Target, a DUF177 domain-containing protein from Acholeplasmataceae: MKWSLQQLKKFNNEVHEFSYEPNLKARTLETHDILDIKSLHVEGTLKEISFNRFEVLFTITGILVLEDAVTLEEIDYPVDLECEEICDTQMNADEDIYFIEKNTLDLDELVWINIILHKPMRVSNSD

Starting binder, a nanobody (VHH): QVQLQESGGGLVQAGGSLRLSCAASGTTFRIKLMGWYRQAPGKERELVASIISGGITQYADSVKGRFTISRDNAKNTVYLQMNSLKPEDTAVYYCAVKVLLGRGSGIFEDYWGQGTQVTVSS

In silico complex, binder last:
């Protein structure tokens, strides 16, 4: 799910609700420990909070398939995450914000980043 | 580099309480997530509780209602208040943090403390 900056501005500073099921299975190849995604549901709200700055509040529910660090077995890992992202068209190295690149807010990328943040940390022999 | 120093472990009777602390030092800007894992002998290290910089928390089902996680962002310190302790809570408790590497990247580096022993006697 994506919005152009033009679409975002048409919300006229009202709270915009969204609900969808992202397909992030291909993104698991970027990781060592997420083997698959069985289900993923995202719902939340988007609001402009200042000029070209947007607050995205969302929940991620679903099932990750993780590799157990000890047994190497596949584990169905349920997720139920509450997330907040502040998105801006201006890049700022010193703020915890998501940069709206090419005037496009990519909700799939926000979802992925939050899955990576909240997934269990692995203990490995290379620690 | 981030260094983690745990404190507050020890021996306590069942039904008792302990408060764990973990202070982060070094290059601590952009610590996004702080938390506690535990590992009992012969078992896998498991998440106990975590808290992000915005204050959202997660808990293992086995500790909900008994344990409370909190953080002081100004001190880069995370706390675990453990109440109504049971013998099955006996483990080494590890402080854990995720640090955001570079702005807007979504890439995190993970750091572990050395652990503090919690022993709950029956």
């Amino acid at each position: 799910m994506k919005w152009s900056l033009q679409q975002l501005k048409k919300f006229n500073n009202e709270v915009h609700e969204f609900s969808y099921e992202p397909n992030l299975k291909a993104r698991t190849l970027e990781t060592h420990d997420i083997l698959d995604i069985k289900s993923l549901h995202v719902e939340g709200t988007l609001k402009e909070i200042s000029f070209n700055r947007f607050e995205v509040l969302f929940t991620i529910t679903g099932i990750l398939v993780l590799e157990d660090a000890v047994t190497l077995e596949e584990i169905d890992y349920p997720v139920d995450l509450e997330c907040e992202e502040i998105c801006d068209t201006q890049m700022n190295a010193d703020e915890d914000i998501y940069f709206i690149e090419k005037n496009t807010l990519d909700l799939d990328e926000l979802v992925w980043i939050n899955i990576i943040l909240h997934k269990p940390m692995r203990v490995s022999n290379s620690d | 580099q981030v260094q983690l120093q745990e404190s507050g472990g020890g021996l306590v009777q069942a039904g008792g309480s302990l408060r764990l602390s973990c202070a982060a030092s070094g290059t601590t800007f952009r610590i996004k997530l702080m938390g506690w894992y535990r590992q009992a002998p012969g078992k896998e290290r498991e998440l106990v509780a975590s808290i992000i910089s915005g204050g959202i928390t997660q808990y293992a089902d086995s500790v909900k209602g008994r344990f409370t996680i909190s953080r002081d962002n100004a001190k880069n310190t995370v706390y675990l208040q453990m109440n109504s302790l049971k013998p099955e809570d006996t483990a080494v408790y590890y402080c854990a943090v995720k640090v955001l590497l570079g702005r807007g990247s979504g890439i995190f580096e993970d750091y572990w403390g050395q652990g503090t022993q919690v022993t709950v006697s029956s």

The site on the target includes a helix bearing Ile113, Ile116, Leu117 and His118, the following loop around Met121, a strand carrying Glu82, Glu84 and Glu85, and an acidic loop from Ala93 to Tyr98. Residues are numbered sequentially along each chain, not by an antibody scheme. All structures and mutation effects here are computed predictions, not measurements. Each trial mutates the parent sequence, meaning the best nanobody so far.

Is I56L likely to make the binder stickier toward the target? The binder's Ile56, in CDR2, rests against target Glu82. No, binding is likely unchanged, and the parent sequence stays. Leucine touches target Glu82 and also Cys83, but the two similarly sized hydrophobic side chains appear to do much the same job.

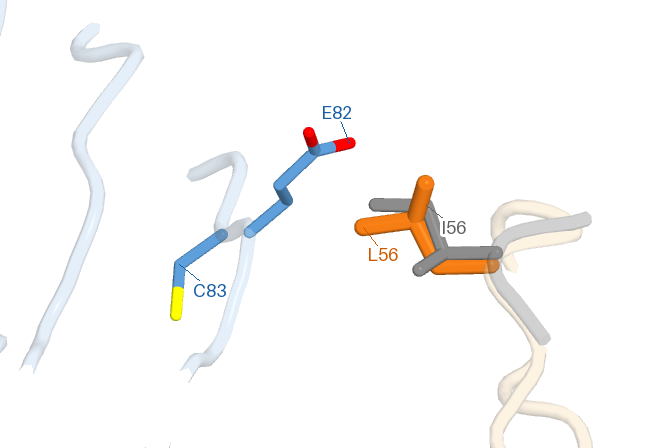
I56L beside target Glu82 and Cys83, with the old side chain gray, the new one orange and target residues blue. These views use one predicted model apiece and draw its polar contacts as dashes; the discussion ignores those that don't recur across predictions.

Does D110L give a better binder, a worse binder, or an equivalent one? Asp110, in CDR3, lies against target Met121. The prediction is a far worse binder, and the mutation is dropped. The mutant cannot be placed on the target reliably, so there are no new contacts to interpret. Leucine might seem a natural partner for methionine, but its greater bulk may not fit here.

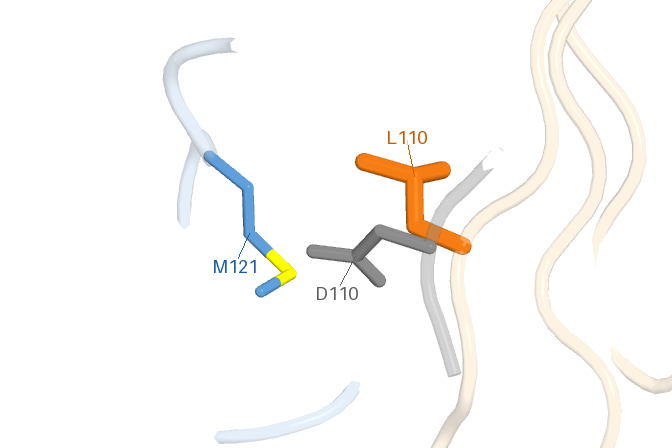
D110L beside target Met121.

What is the verdict on S53F/G54R: a help, a hindrance, or neither? In CDR2, Ser53 only grazes target Asp96, and Gly54 has no lasting contact. The pair is a predicted help and joins the parent sequence. Phe53 now rests on target Asp96, while Arg54 touches that residue and forms a salt bridge with target Glu84. A positive charge plausibly suits this acidic surface, though either mutation could supply the gain.

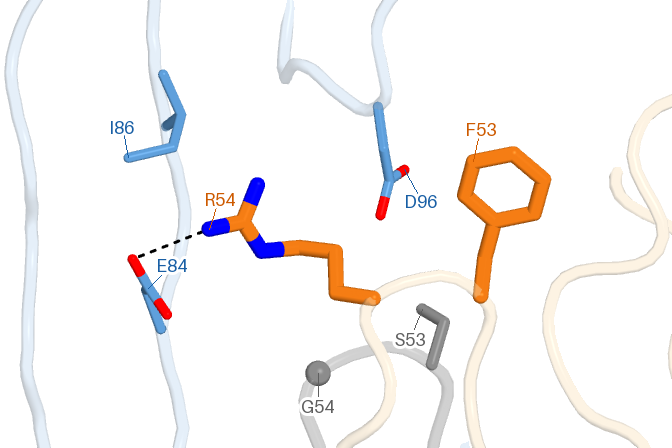
S53F/G54R with target Glu84, Ile86 and Asp96.

Can F108V/Y111R be ordered without worrying about a predicted loss of binding? In CDR3, Phe108 covers target Ile113, Ile116 and Leu117, while Tyr111 just brushes target Met121. No, predicted binding drops sharply, and neither mutation is kept. Val108 reaches only Ile116, Arg111 still hardly meets Met121, and the binder's Arg30 loses its hold on the acidic loop. Valine is probably too small to cover the hydrophobic helix face, although Y111R may share the blame.

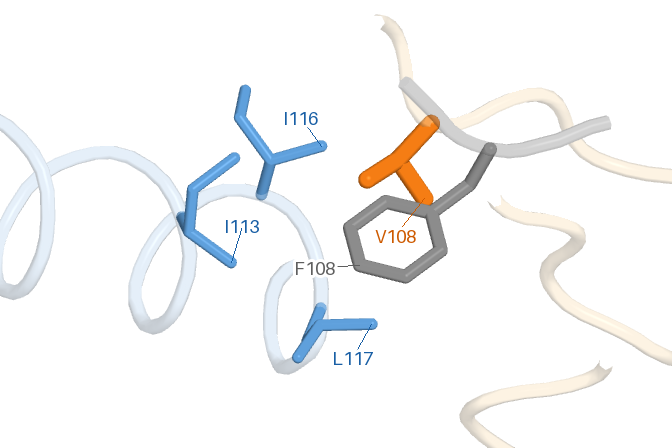
F108V with target Ile113, Ile116 and Leu117.

Is K98A/R103G likely to make the binder stickier? In CDR3, Lys98 hydrogen-bonds to the backbone of target Ile116 and lies along Leu117 and Met121, close to the like charge of target Lys119. The binder's Arg103 touches target Met91 and Phe99 and pairs with Glu101. No, it is likely far less sticky, so the parent sequence stands. No dependable bound structure emerges. Removing two long side chains presumably costs too much contact, but their shares cannot be separated.

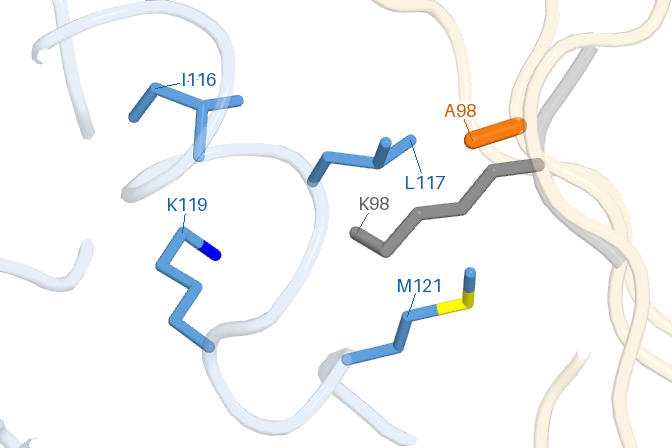
K98A with target Ile116, Leu117, Lys119 and Met121.

How does S105Y rate: better binder, worse binder, or equivalent? Ser105, in CDR3, makes only glancing contact with target Glu109. The two are predicted to be equivalent, and serine stays. Tyr105 settles against target Tyr98 and Ile113, but the binder's Ile52 loses target Leu117, and its Arg103 loses target Met91 and Phe99. The gains and losses may simply cancel.

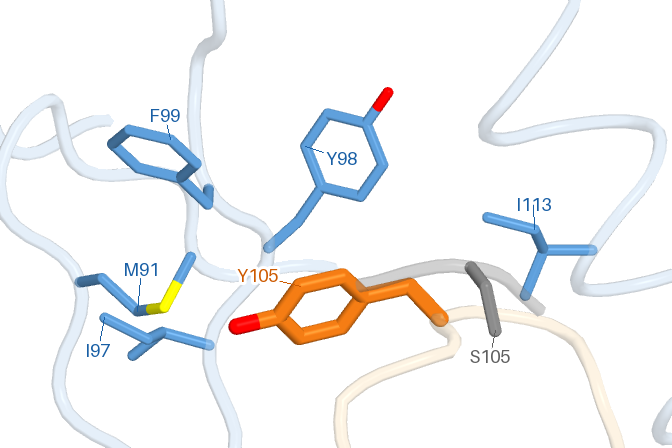
S105Y among target Met91, Ile97, Tyr98, Phe99 and Ile113.

Would R30H/A96S help binding, hinder it, or neither? Arg30, in CDR1, hydrogen-bonds to the backbone of target Ala93 and Glu95 and touches Asp96, while the binder's Ala96 meets target Met121. The pair is a predicted hindrance and is discarded. His30 keeps the Asp96 contact without the hydrogen bonds, Ser96 still meets Met121, and the binder's Lys98 loses its bond to target Ile116. Histidine may lack the reach and charge that the acidic loop favors, though the serine could also matter.

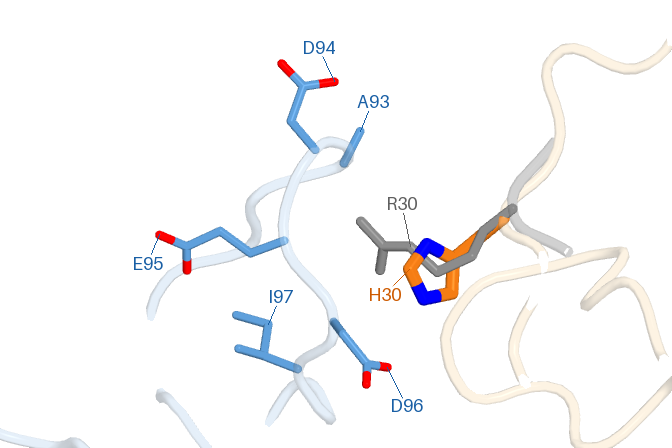
R30H beside the target loop from Ala93 to Ile97.

Is R54K/G106Y safe to order without losing predicted binding? The binder's Arg54 touches target Asp96 and forms a salt bridge with Glu84, while Gly106, in CDR3, skims target Ile113 and Ile116. Yes, binding is expected to hold steady, and the parent sequence is unchanged. Lys54 instead hydrogen-bonds to the Glu84 backbone, and Tyr106 leans on target Tyr98 and Ile113. Both changes may be harmless, or the added ring may offset the lost salt bridge.

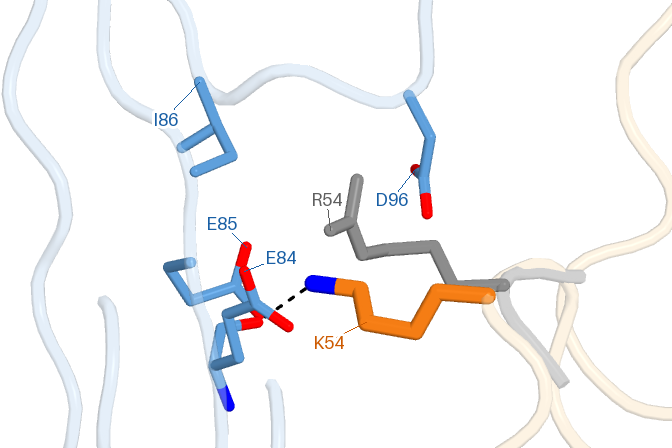
R54K with target Glu84, Glu85, Ile86 and Asp96.

Should D110N make the binder stickier toward the target? The binder's Asp110 sits against target Met121. Yes, it is likely stickier, and Asn110 is carried forward. Asparagine keeps the Met121 contact, and the binder's Lys98 gains hydrogen bonds to the backbone of target Leu117 and Lys119, although a few contacts elsewhere lapse. Removing the negative charge may free that lysine to engage the target. Given the leucine result, the replacement apparently needs a suitable size or shape as well.

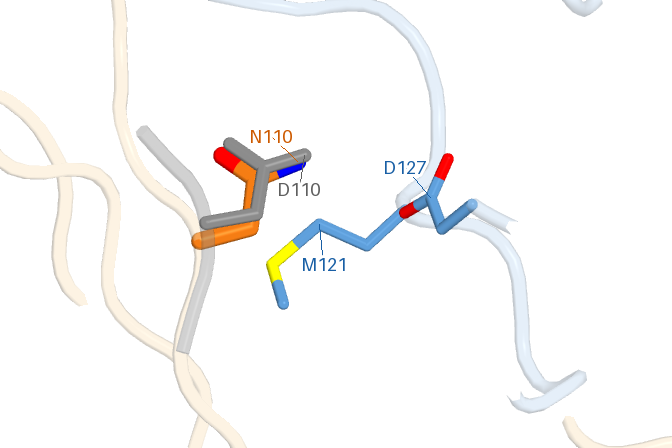
D110N with target Met121 and Asp127.

Is the G104S/N110P mutant a better binder, a worse binder, or equivalent? In CDR3, Gly104 has no stable partner and Asn110 touches target Met121. It is a better binder by prediction and becomes the parent sequence. Ser104 likewise finds no partner and Pro110 still touches Met121, so the contacts do not explain the gain. Replacing glycine and introducing proline both restrict a backbone, and either might steady CDR3 in its bound shape.

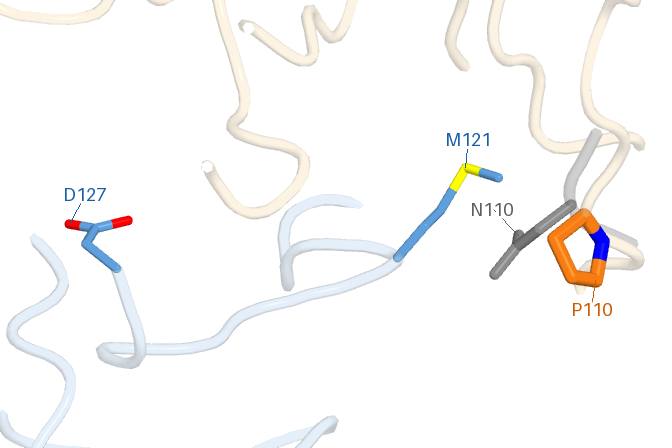
N110P with target Met121 and Asp127.

Is Q58Y/G106T a help, a hindrance, or neither? Gln58, in CDR2, hydrogen-bonds to target His118, and the binder's Gly106 scarcely reaches target Ile113 and Ile116. Neither, really: predicted binding is about the same, and the pair is left out. Tyr58 has no consistent contact, while Thr106 and the binder's Phe108 both gain packing against Ile113. The His118 bond seems either dispensable or compensated by the new packing.

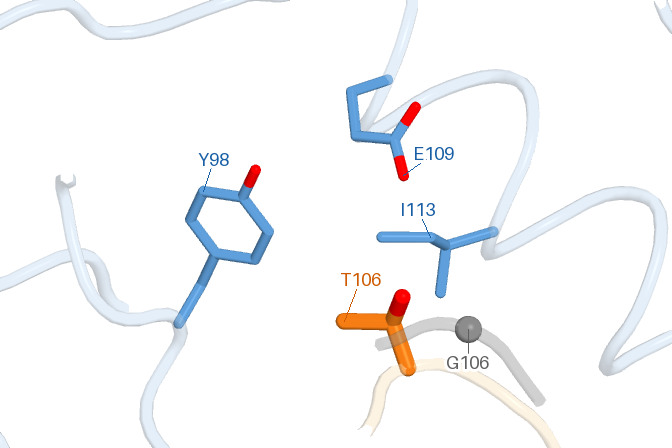
G106T with target Tyr98, Glu109 and Ile113.

Can one order R30K/S104L without fear of a drop in predicted binding? The binder's Arg30 now hydrogen-bonds to the backbone of target Asp94 and Glu95 and lies against Glu95 and Asp96, while its Ser104 has no regular contact. No, binding is expected to fall, so the parent sequence stays. Lys30 retains only the Glu95 bond and the Asp96 contact, and Leu104 engages nothing steadily. Arginine's broad guanidinium group may span neighboring backbone carbonyls better than lysine's single amine, though a cost from Leu104 cannot be excluded.

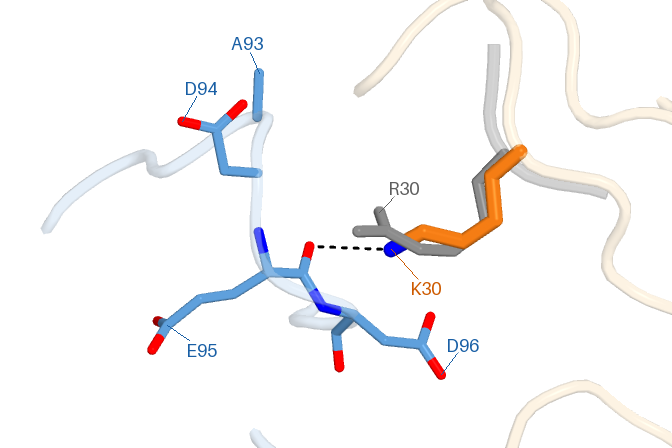
R30K with target Ala93, Asp94, Glu95 and Asp96.

Is I56Y likely to give a stickier binder? The binder's Ile56 touches target Glu82. No, it is likely less sticky, and isoleucine is retained. Tyr56 reaches target Glu82 and Glu84, but the binder's Gln58 loses its bond to target His118, and its Arg30 no longer lies against target Glu95. Since leucine is tolerated here, the larger ring may be nudging other parts of the interface out of place.

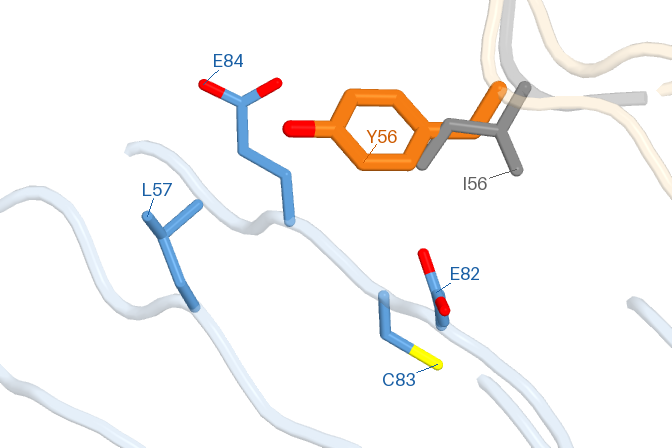
I56Y with target Leu57, Glu82, Cys83 and Glu84.

How does I56L/F108I compare: better, worse, or equivalent? The binder's Ile56 meets target Glu82, and its Phe108 rests on target Ile116 and Leu117. The computed result is a far worse binder, and both mutations are dropped. Leu56 hardly reaches Glu82, and the binder's Gln58 and Trp112 lose target His118 and Arg122, respectively, yet Ile108 touches target Ile113, Ile116 and Leu117. Because I56L alone is neutral in the starting sequence, suspicion falls on F108I. A branched side chain may touch the same residues without fitting them as a flat ring does.

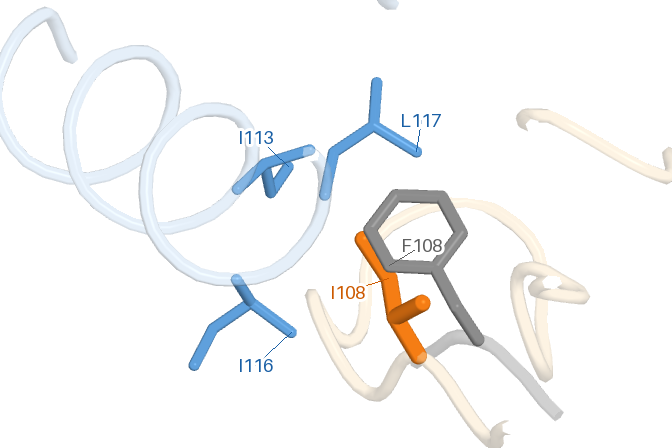
F108I with target Ile113, Ile116 and Leu117.

What about I52T/S105Y: a help, a hindrance, or neither? Ile52, in CDR2, contacts target Leu117, and the binder's Ser105 lightly brushes target Ile113. The pair is predicted to help and enters the parent sequence. Thr52 only grazes target His118, while Tyr105 hydrogen-bonds to target Glu85 and nestles among Glu85, Ile97, Tyr98 and Ile113. That mixed surface should suit a ring tipped with a hydroxyl. However, S105Y alone is neutral in an earlier parent, so the gain may depend on Thr52 or on the intervening CDR3 mutations.

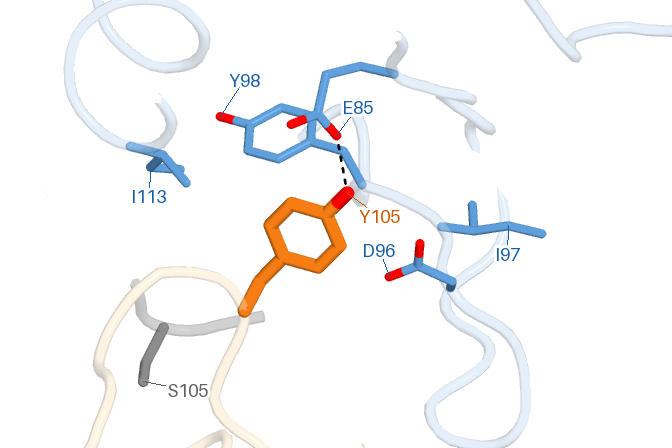
S105Y with target Glu85, Asp96, Ile97, Tyr98 and Ile113, the old binder superimposed on the new pose.

Could L33I/A96D be ordered with no concern about losing predicted binding? Leu33, in CDR1, touches target Leu117, and the binder's Ala96 sits against target Met121. No, binding is predicted to fall steeply, and the pair is rejected. Ile33 touches target Leu117 and His118, and the new aspartate still meets Met121, so the contacts alone do not explain the fall. Burying a charge against methionine is a plausible cost, though L33I is not tested separately.

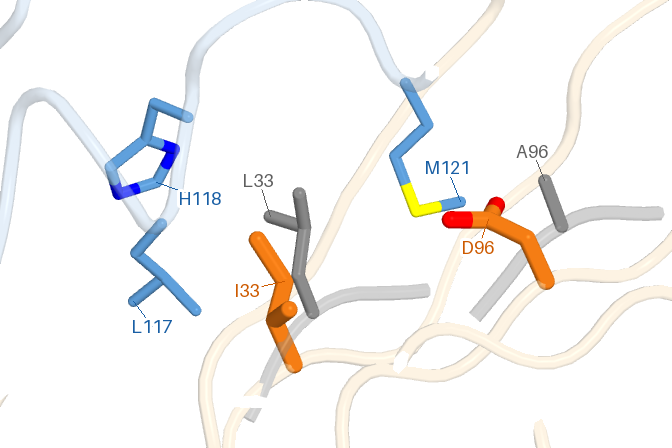
L33I/A96D with target Leu117, His118 and Met121.

Is K98S/F108L likely to leave the binder stickier? The binder's Lys98 hydrogen-bonds to the backbone of target Ile116, Leu117 and Lys119 and lies along Leu117 and Met121, while its Phe108 covers target Ile113, Ile116 and Leu117. No, it is likely far less sticky, and the parent sequence stands. The modelled complex is too uncertain to read. Serine probably cannot reach those backbone carbonyls and leucine may not replace the ring, but either loss could dominate.

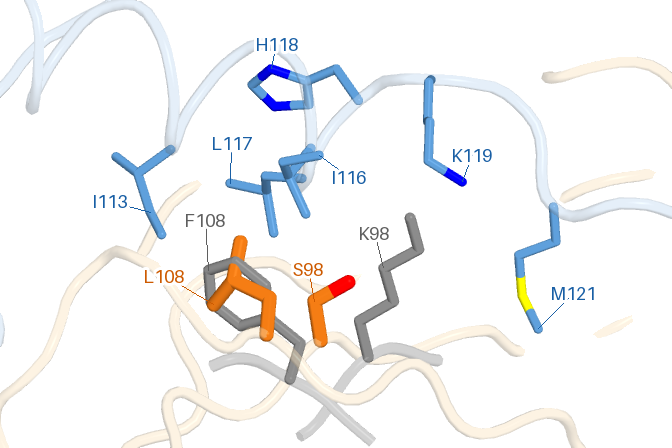
K98S/F108L with target Ile113, Ile116, Leu117, His118, Lys119 and Met121.

The best design overall carries I52T/S53F/G54R/G104S/S105Y/D110P and is predicted to bind far better than the starting nanobody, with a confidently modelled interface.

Its sequence is: QVQLQESGGGLVQAGGSLRLSCAASGTTFRIKLMGWYRQAPGKERELVASITFRGITQYADSVKGRFTISRDNAKNTVYLQMNSLKPEDTAVYYCAVKVLLGRSYGIFEPYWGQGTQVTVSS

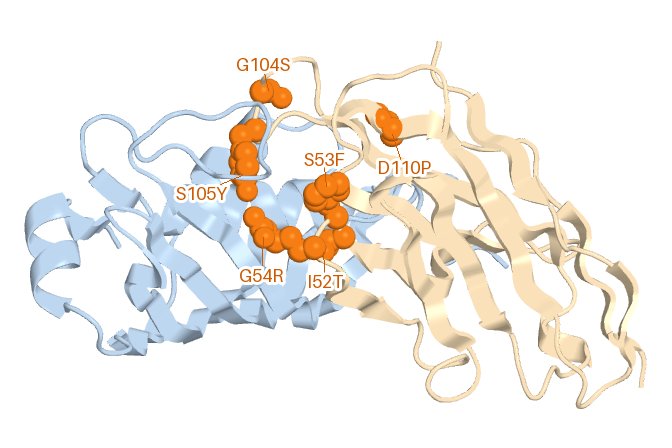
The whole final complex, with the target pale blue, the binder pale orange and side chains that differ from the start as orange spheres.

The predictions favor a binder that holds the target's helix with an aromatic Phe108 on Ile113, Ile116 and Leu117, and a long, positive Lys98 bonding to the backbone at the helix end. Every trial altering either residue fares far worse, although each includes a second mutation. Around target Met121, they favor the binder's small Ala96 and a compact, uncharged residue at 110, asparagine or proline, alongside framework Trp112, which is never varied.

Toward the target's acidic loop and strand, the favored binder presents Arg30 for backbone hydrogen bonds and Phe53 with Arg54 over target Asp96. Its Tyr105, in company with Thr52, links the target's strand, loop and helix. The predictions argue against leucine at binder position 110 and tyrosine at 56 and, less directly, against replacing Arg30, shortening Lys98, removing the ring at 108 or placing an acid at 96. Touching more of the target does not by itself improve predicted binding.